Side-chain replacements in a nanobody against an arrestin-like domain

The target was an arrestin-like N-terminal domain-containing protein from an unclassified Picosynechococcus.

Target sequence: MIDLQLEQSQIALSHTLSGEFTWQPDNPDKEPKSAKVSMAWFTEGRGTRDYQTVVSQSIEPERLLKFRQRPFEFQLAVPYDAPLTYNGHMFRLMWEVEVRIVFPGIFRPKEKVTQIIQVVPH

Starting nanobody, numbered sequentially along its chain: EVQLQASGGGLVQAGGSLRLSCAASRSISSLGAFGWYRQAPGKQRELVAAILGPDITMYPDSVKGRFAISRDNAENTVYLQMNSLKPEDTAVYYCSTEDGSDRQFWGQGTQVTVSS

The predicted pose of the binder on its target:
């Protein structure tokens, strides 16, 4: 189980979003293969969904195990040229922060959490 | 308040192409999404293309791969390139924009007729 907390849910272009997560493994005996915190935008509407990861931070499994059940702090910079959050009648452009932990094997390959954020002009 | 003027409709044979234009009365860089809608007789108006910013686009499956929306900020104009046209594409086509509120603005329609 991943508990994700962001310091703010609204952030301007070129600014840095700070947050933390706490990880309580679903299976405490399984070691993760990889972990990542990322920020992405995606479209919703009638037609093909577009999904773009704009920034990510890889987390070494050894560090993640060291911080098991303790807050892991992170910072993600919003690019200056990224699209803004848009909530229109035609379609929407939304943003999210995702924490993803991947495990070896074919069952229980990942734990993840996402949280919606708003990206606004500077 | 923005005024939109659509043009470029006409009669075309099936398999043909048309390019529609939508000129805006003010800078389109300060507006939200632009879209093209169509309405055939007895049917509801439907979105067929939308663009946000320079290249974020959306198309329903019925026109995907055949229609392409684009914009030219210097000319305050949005375009709809329609290729491989079918009789089912016959409709009045309308351009529309949003200004970031709940309000949409509409141009007058332009008739597109695709003959078999």

Every structure and outcome here was predicted by computer, and none was measured.

Variant 1. Leu52Trp, in the nanobody's CDR2, weakened predicted binding. The leucine had rested against the target's Tyr86, Phe91 and Leu93, and the larger tryptophan reached only those same residues. Nanobody Met58 gained contact with target Thr43, while nanobody Lys64 lost its hydrogen bond to target Thr48, so the extra bulk may have shifted the fit.

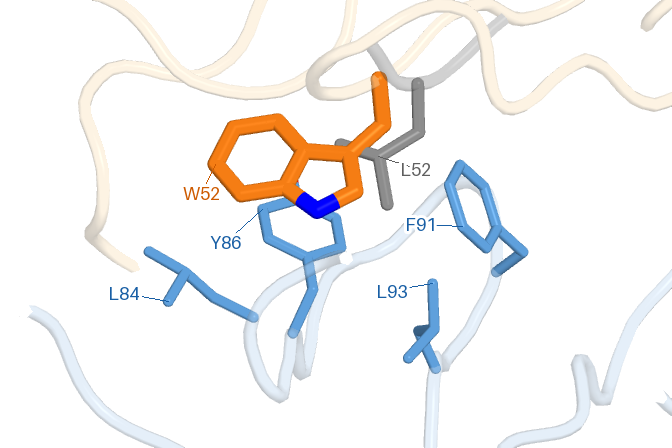
Leu52Trp beside target Tyr86, Phe91 and Leu93, with the old side chain gray, the new one orange and target residues blue. Here and below, any dashes link polar atoms that lie close in one sampled model; the description keeps to bonds found in a majority of the models.

Variant 2. Gly32His in CDR1, together with Leu52Gly, sharply decreased predicted affinity, and the nanobody could not be placed reliably. Gly32 had only grazed target Tyr86. Removing the leucine presumably emptied a hydrophobic contact, but the histidine could also have interfered.

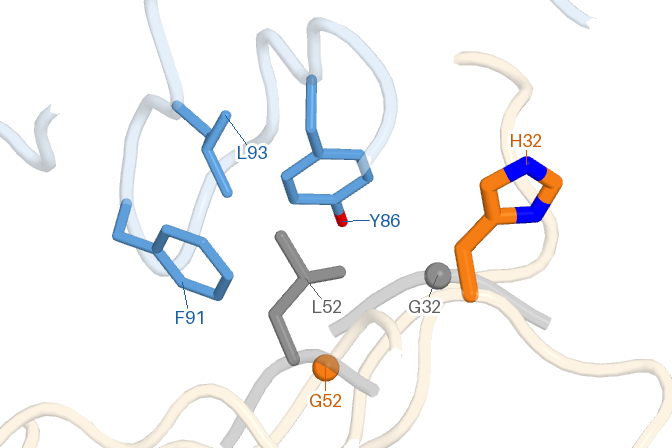
Gly32His and Leu52Gly with target Tyr86, Phe91 and Leu93.

Variant 3. With Phe34Met in CDR1 and Tyr59Phe in CDR2, predicted binding was stronger. Position 34 remained at the fringe of target Met90. Position 59, now without its hydroxyl, still brushed target Gly47 and Thr48 but no longer Arg46. These faint contacts did not explain the gain, and neither replacement could be credited alone. This variant became the baseline.

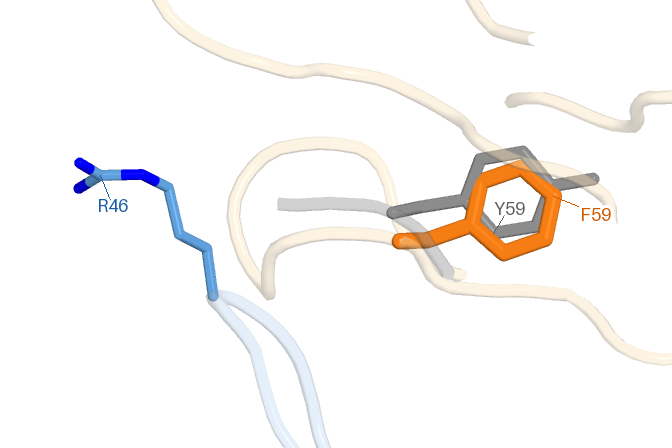
Tyr59Phe near target Arg46.

Variant 4. Gly35Arg, in CDR1, made predicted binding much weaker and left the complex uncertain. The glycine had lain just within reach of target Met90. A long, charged side chain probably found no room next to that nonpolar residue.

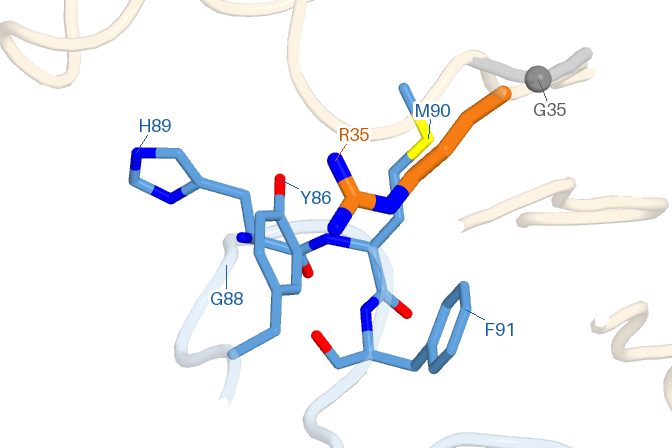
Gly35Arg overlaid on the earlier design's pose, near target His89, Met90 and Phe91.

Variant 5. Leu52Asn, paired with Ser96Pro in CDR3, brought a large decrease in predicted affinity, with no dependable binding mode. Asparagine put a polar amide where leucine had met the target's hydrophobic side chains. Proline, replacing a serine that scarcely reached target Met90, could have strained the backbone. Either might have been responsible.

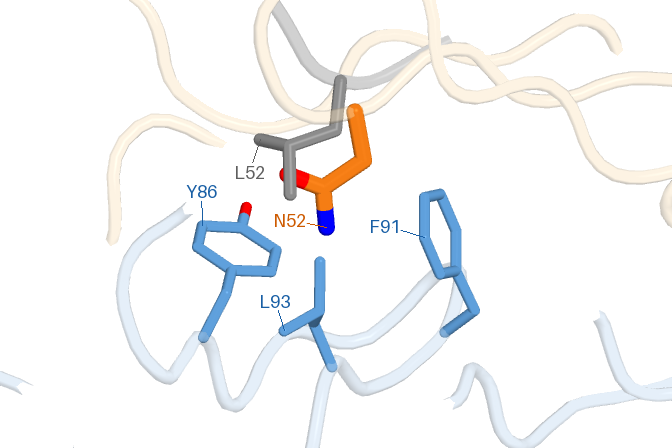
Leu52Asn overlaid on the earlier design's pose, with target Tyr86, Phe91 and Leu93.

Variant 6. Predicted binding was far weaker with Met58Asn in CDR2 and Gln104Glu in CDR3. The methionine had stretched across target Thr43, Gly45, Gly47 and Phe91, and the glutamine had leaned against target His89. The pair shortened one side chain and charged the other, but no trustworthy structure emerged to show which mattered.

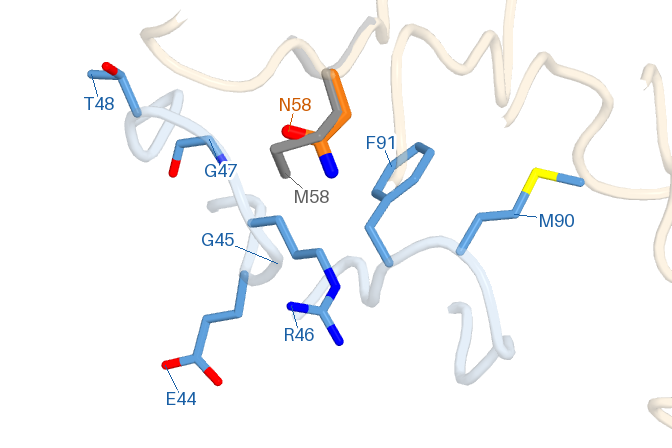
Met58Asn overlaid on the earlier design's pose, near target Gly45, Gly47 and Phe91.

Variant 7. Phe59Gly left predicted affinity essentially unchanged. The ring had only skimmed target Gly47 and Thr48, whereas the glycine formed a backbone-to-backbone hydrogen bond with target Arg46. Nanobody Met58 also reached that arginine, but the bond from nanobody Lys64 to target Thr48 disappeared. Gains and losses may have cancelled, and the baseline kept Phe59.

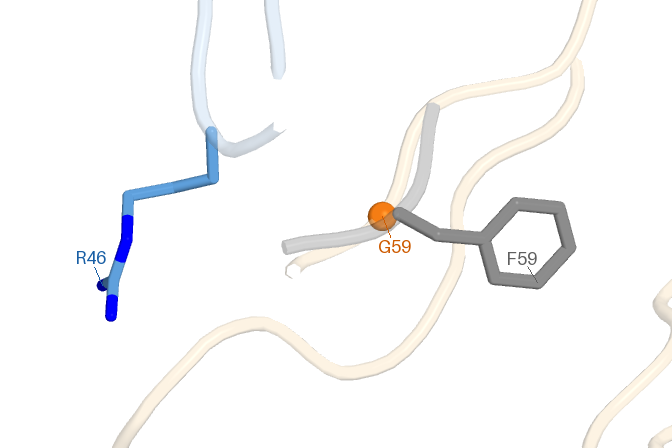
Phe59Gly beside target Arg46.

Variant 8. Met58Asn on its own decreased predicted affinity. The asparagine hydrogen-bonded to the backbone of target Gly47 and Thr48 and still touched Gly47 and Phe91, but lost Thr43 and Gly45. Polar bonds apparently did not make up for methionine's nonpolar reach. The decline was milder than in variant 6, suggesting that Gln104Glu had contributed there.

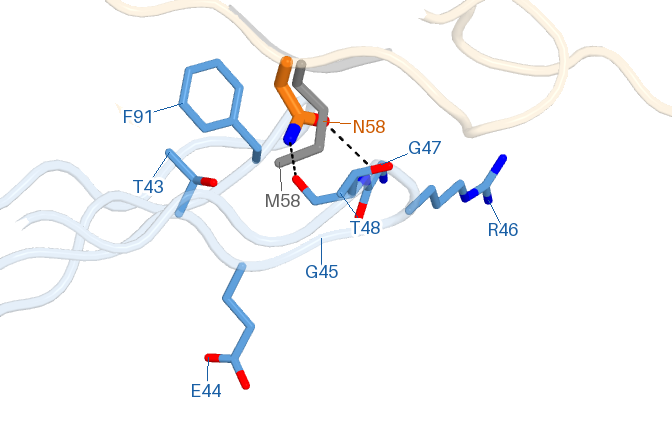
Met58Asn among target Thr43, Gly45, Gly47, Thr48 and Phe91.

Variant 9. Combining Gly35Val with Leu52Asp greatly weakened predicted binding, and the nanobody's position became unclear. Valine added a branched side chain near target Met90, while aspartate brought a negative charge to the site facing target Tyr86, Phe91 and Leu93. Crowding and the cost of burying a charge were both plausible causes.

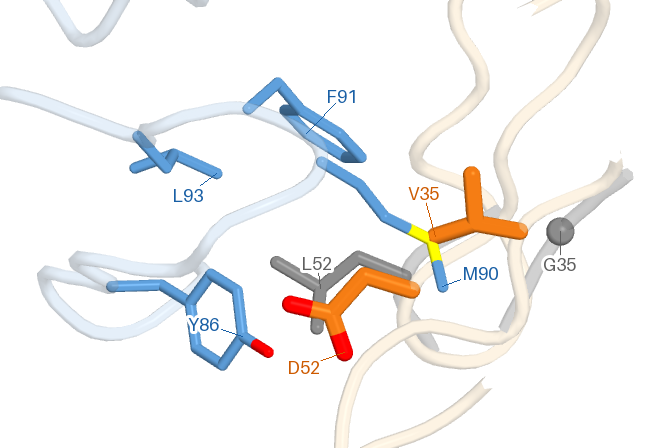
Gly35Val and Leu52Asp overlaid on the earlier design's pose, with target Tyr86, Met90, Phe91 and Leu93.

Variant 10. Glu98Trp and Asp102Glu, both in CDR3, decreased predicted affinity steeply and gave no credible complex. Glu98 had hydrogen-bonded to target Tyr86 and to the backbone of His89 and Met90, while lying along that loop from Gly88 to Met90. Asp102 had bonded to target His89 through its own backbone. Tryptophan could not copy a carboxylate's hydrogen bonds, a likely explanation, although the replacements were not tested separately.

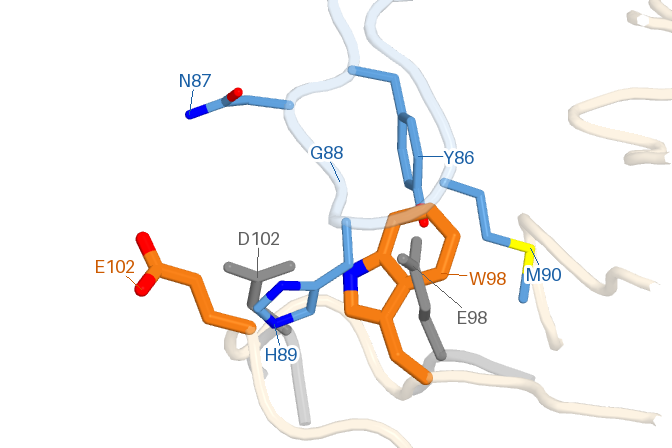
Glu98Trp and Asp102Glu overlaid on the earlier design's pose, along target Tyr86 to Met90.

Variant 11. Gly35Lys with Leu52Trp gave much weaker predicted binding and no settled arrangement of the two chains. Trp52 alone had done less harm on the starting design. That pointed toward the lysine, long and charged beside target Met90, as an added burden.

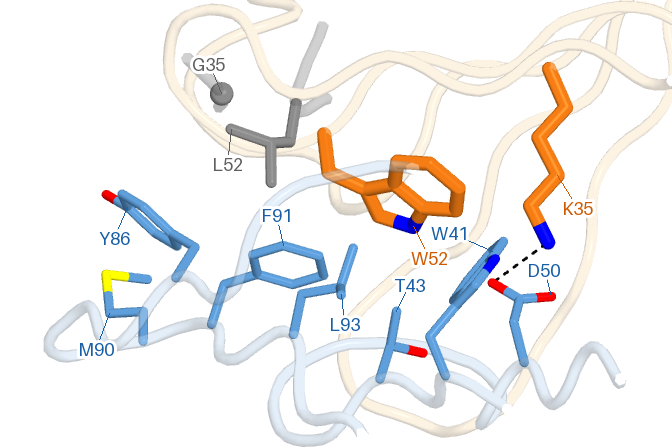
Gly35Lys and Leu52Trp with target Tyr86, Met90, Phe91 and Leu93.

Variant 12. Under Gly35Phe, predicted affinity decreased markedly, and the binding mode was again unresolved. A hydrophobic ring should have suited target Met90 chemically, yet it fared like arginine. Lack of space therefore seemed a better explanation at this position than charge.

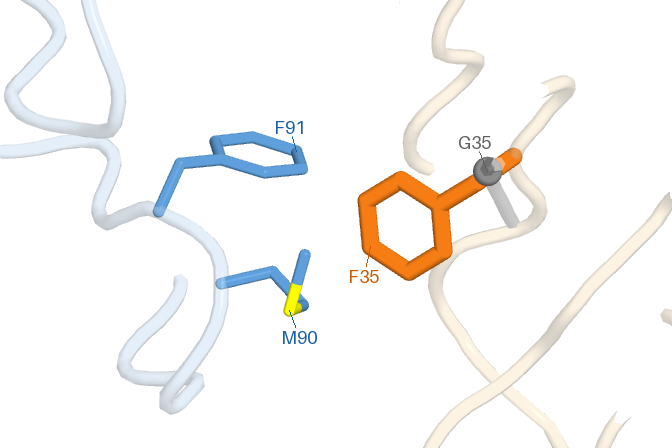
Gly35Phe near target Met90 and Phe91.

Variant 13. The CDR2 replacements Ile56Leu and Met58Ser weakened predicted binding. Leucine kept isoleucine's contacts with target Trp41, Phe91 and Leu93 but missed Pro83, and the short serine retained only Phe91. Nanobody Ala50 lost touch with that phenylalanine, although nanobody Ser96 settled against target Met90. Thinner coverage of the hydrophobic surface probably accounted for the pair's result.

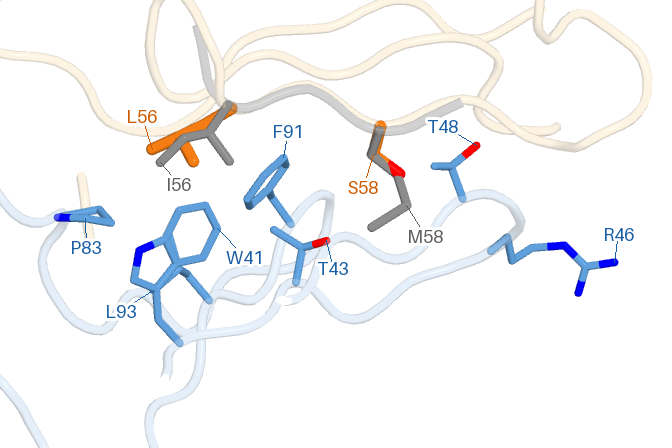
Ile56Leu and Met58Ser with target Trp41, Thr43, Pro83, Phe91 and Leu93.

Variant 14. Gly35Arg plus Leu52Met left predicted binding far weaker, without a reliable structure. Methionine preserved the nonpolar character facing target Tyr86, Phe91 and Leu93. Because Arg35 alone had already caused a large loss, the result said little about Met52.

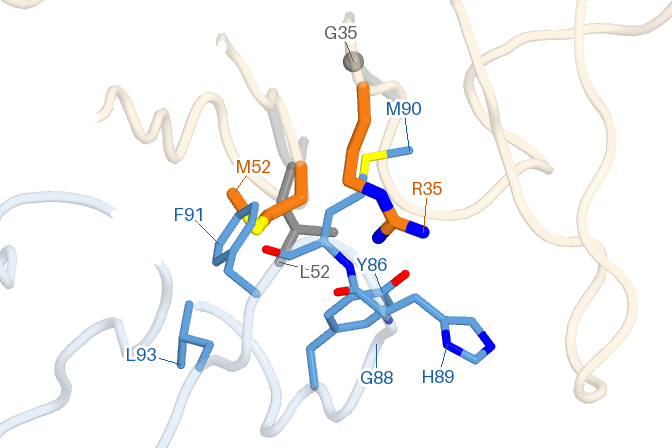
Gly35Arg and Leu52Met overlaid on the earlier design's pose, with target Tyr86, Met90, Phe91 and Leu93.

Variant 15. Predicted affinity decreased with Gly32Glu and Ala33Leu in CDR1. The glutamate found no lasting partner on the target. The leucine kept alanine's contacts with target Tyr86 and Met90 and added Phe91, but its backbone no longer hydrogen-bonded to Tyr86. Nanobody Glu98 also lost its bond to that tyrosine, while the backbone of nanobody Gly100 gained one. The rearranged bonding may have outweighed the extra hydrophobic contact.

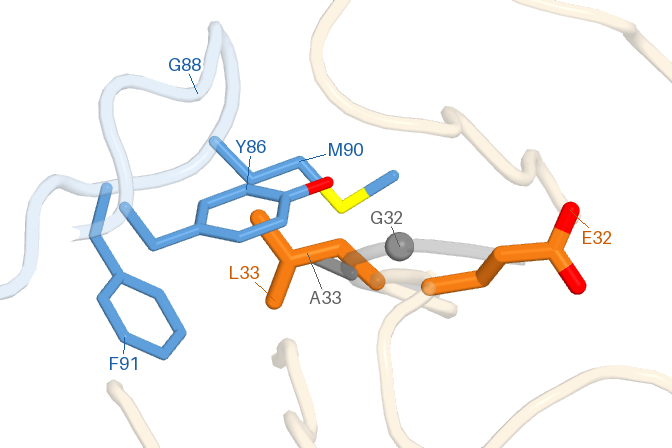
Gly32Glu and Ala33Leu near target Tyr86, Met90 and Phe91.

Variant 16. Ser96Asn, in CDR3, resulted in weaker predicted binding. Serine and asparagine alike made only glancing contact with target Met90, so the contacts offered no clear reason.

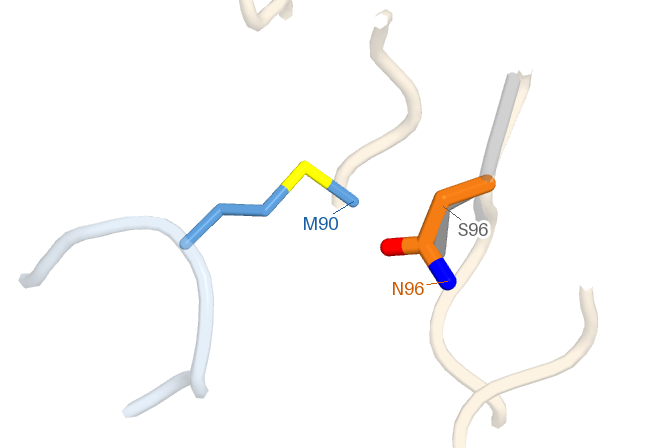
Ser96Asn near target Met90.

Variant 17. Gln104Tyr also decreased predicted affinity. The glutamine had sat against target His89, which the tyrosine hardly reached, and the backbone hydrogen bond from nanobody Asp102 to that histidine was lost. The rigid ring seemed to follow this loop less well than the flexible glutamine.

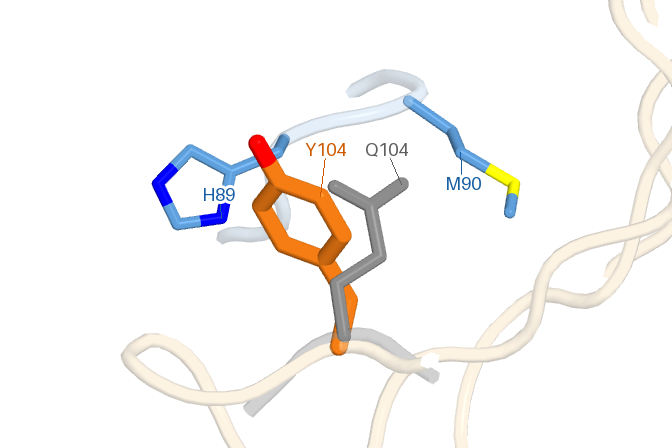
Gln104Tyr beside target His89 and Met90.

Variant 18. Asp102Tyr, in CDR3, increased predicted affinity. Aspartate had supplied only a bond from its backbone to target His89. Tyrosine preserved that, lay against target Tyr86, Asn87 and Gly88, and hydrogen-bonded to the backbone of Asn87. The ring probably helped by covering more of the loop without disturbing existing bonds, and the replacement was kept.

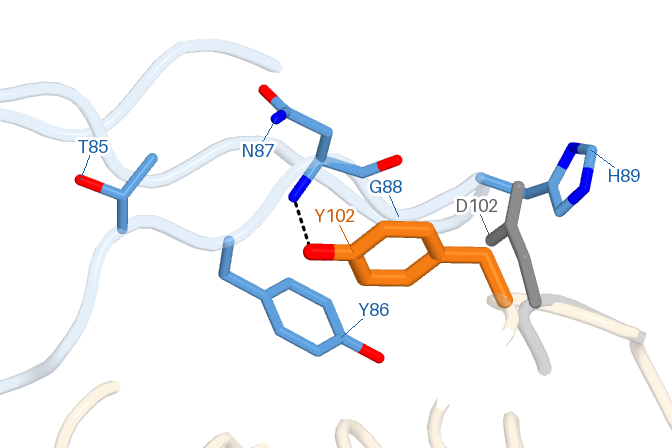
Asp102Tyr along target Tyr86, Asn87, Gly88 and His89.

The best design overall carried Phe34Met, Tyr59Phe and Asp102Tyr. Its predicted binding was much stronger than that of the starting nanobody, although the modelled interface was only moderately certain.

Final sequence: EVQLQASGGGLVQAGGSLRLSCAASRSISSLGAMGWYRQAPGKQRELVAAILGPDITMFPDSVKGRFAISRDNAENTVYLQMNSLKPEDTAVYYCSTEDGSYRQFWGQGTQVTVSS

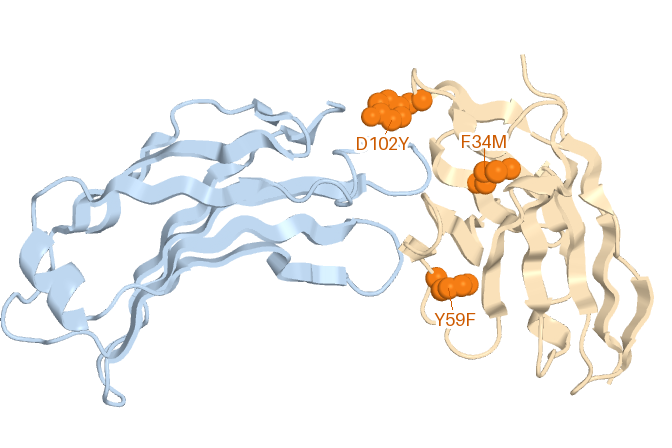
The whole final complex, with the target pale blue, the nanobody pale orange and side chains that differ from the start as orange spheres.

The predictions favored a binder that combined hydrophobic coverage with hydrogen bonds to the target loop from Tyr86 to Met90. On the nanobody, Leu52 and Ile56 provided medium-sized aliphatic side chains for the patch formed by target Trp41, Pro83, Tyr86, Phe91 and Leu93. The long, nonpolar Met58 bridged from target Phe91 to Gly45 and Gly47, while nanobody Tyr37, Leu47 and Ala50 surrounded target Met90.

For the loop, the predictions favored a small Ala33 with its backbone bonded to target Tyr86, a carboxylate at 98, a tyrosine at 102, and a flexible, neutral Gln104 against target His89. They also preferred glycine at nanobody position 35 and serine at 96, despite their faint contacts, whereas position 59 tolerated losing its ring.

The changes to avoid, by these predictions, were added bulk at 35, tryptophan at 52, short polar side chains at 58, asparagine at 96 and tyrosine at 104. Polar residues at 52 and the loss of Glu98 also looked unfavorable, though these were seen only alongside other replacements.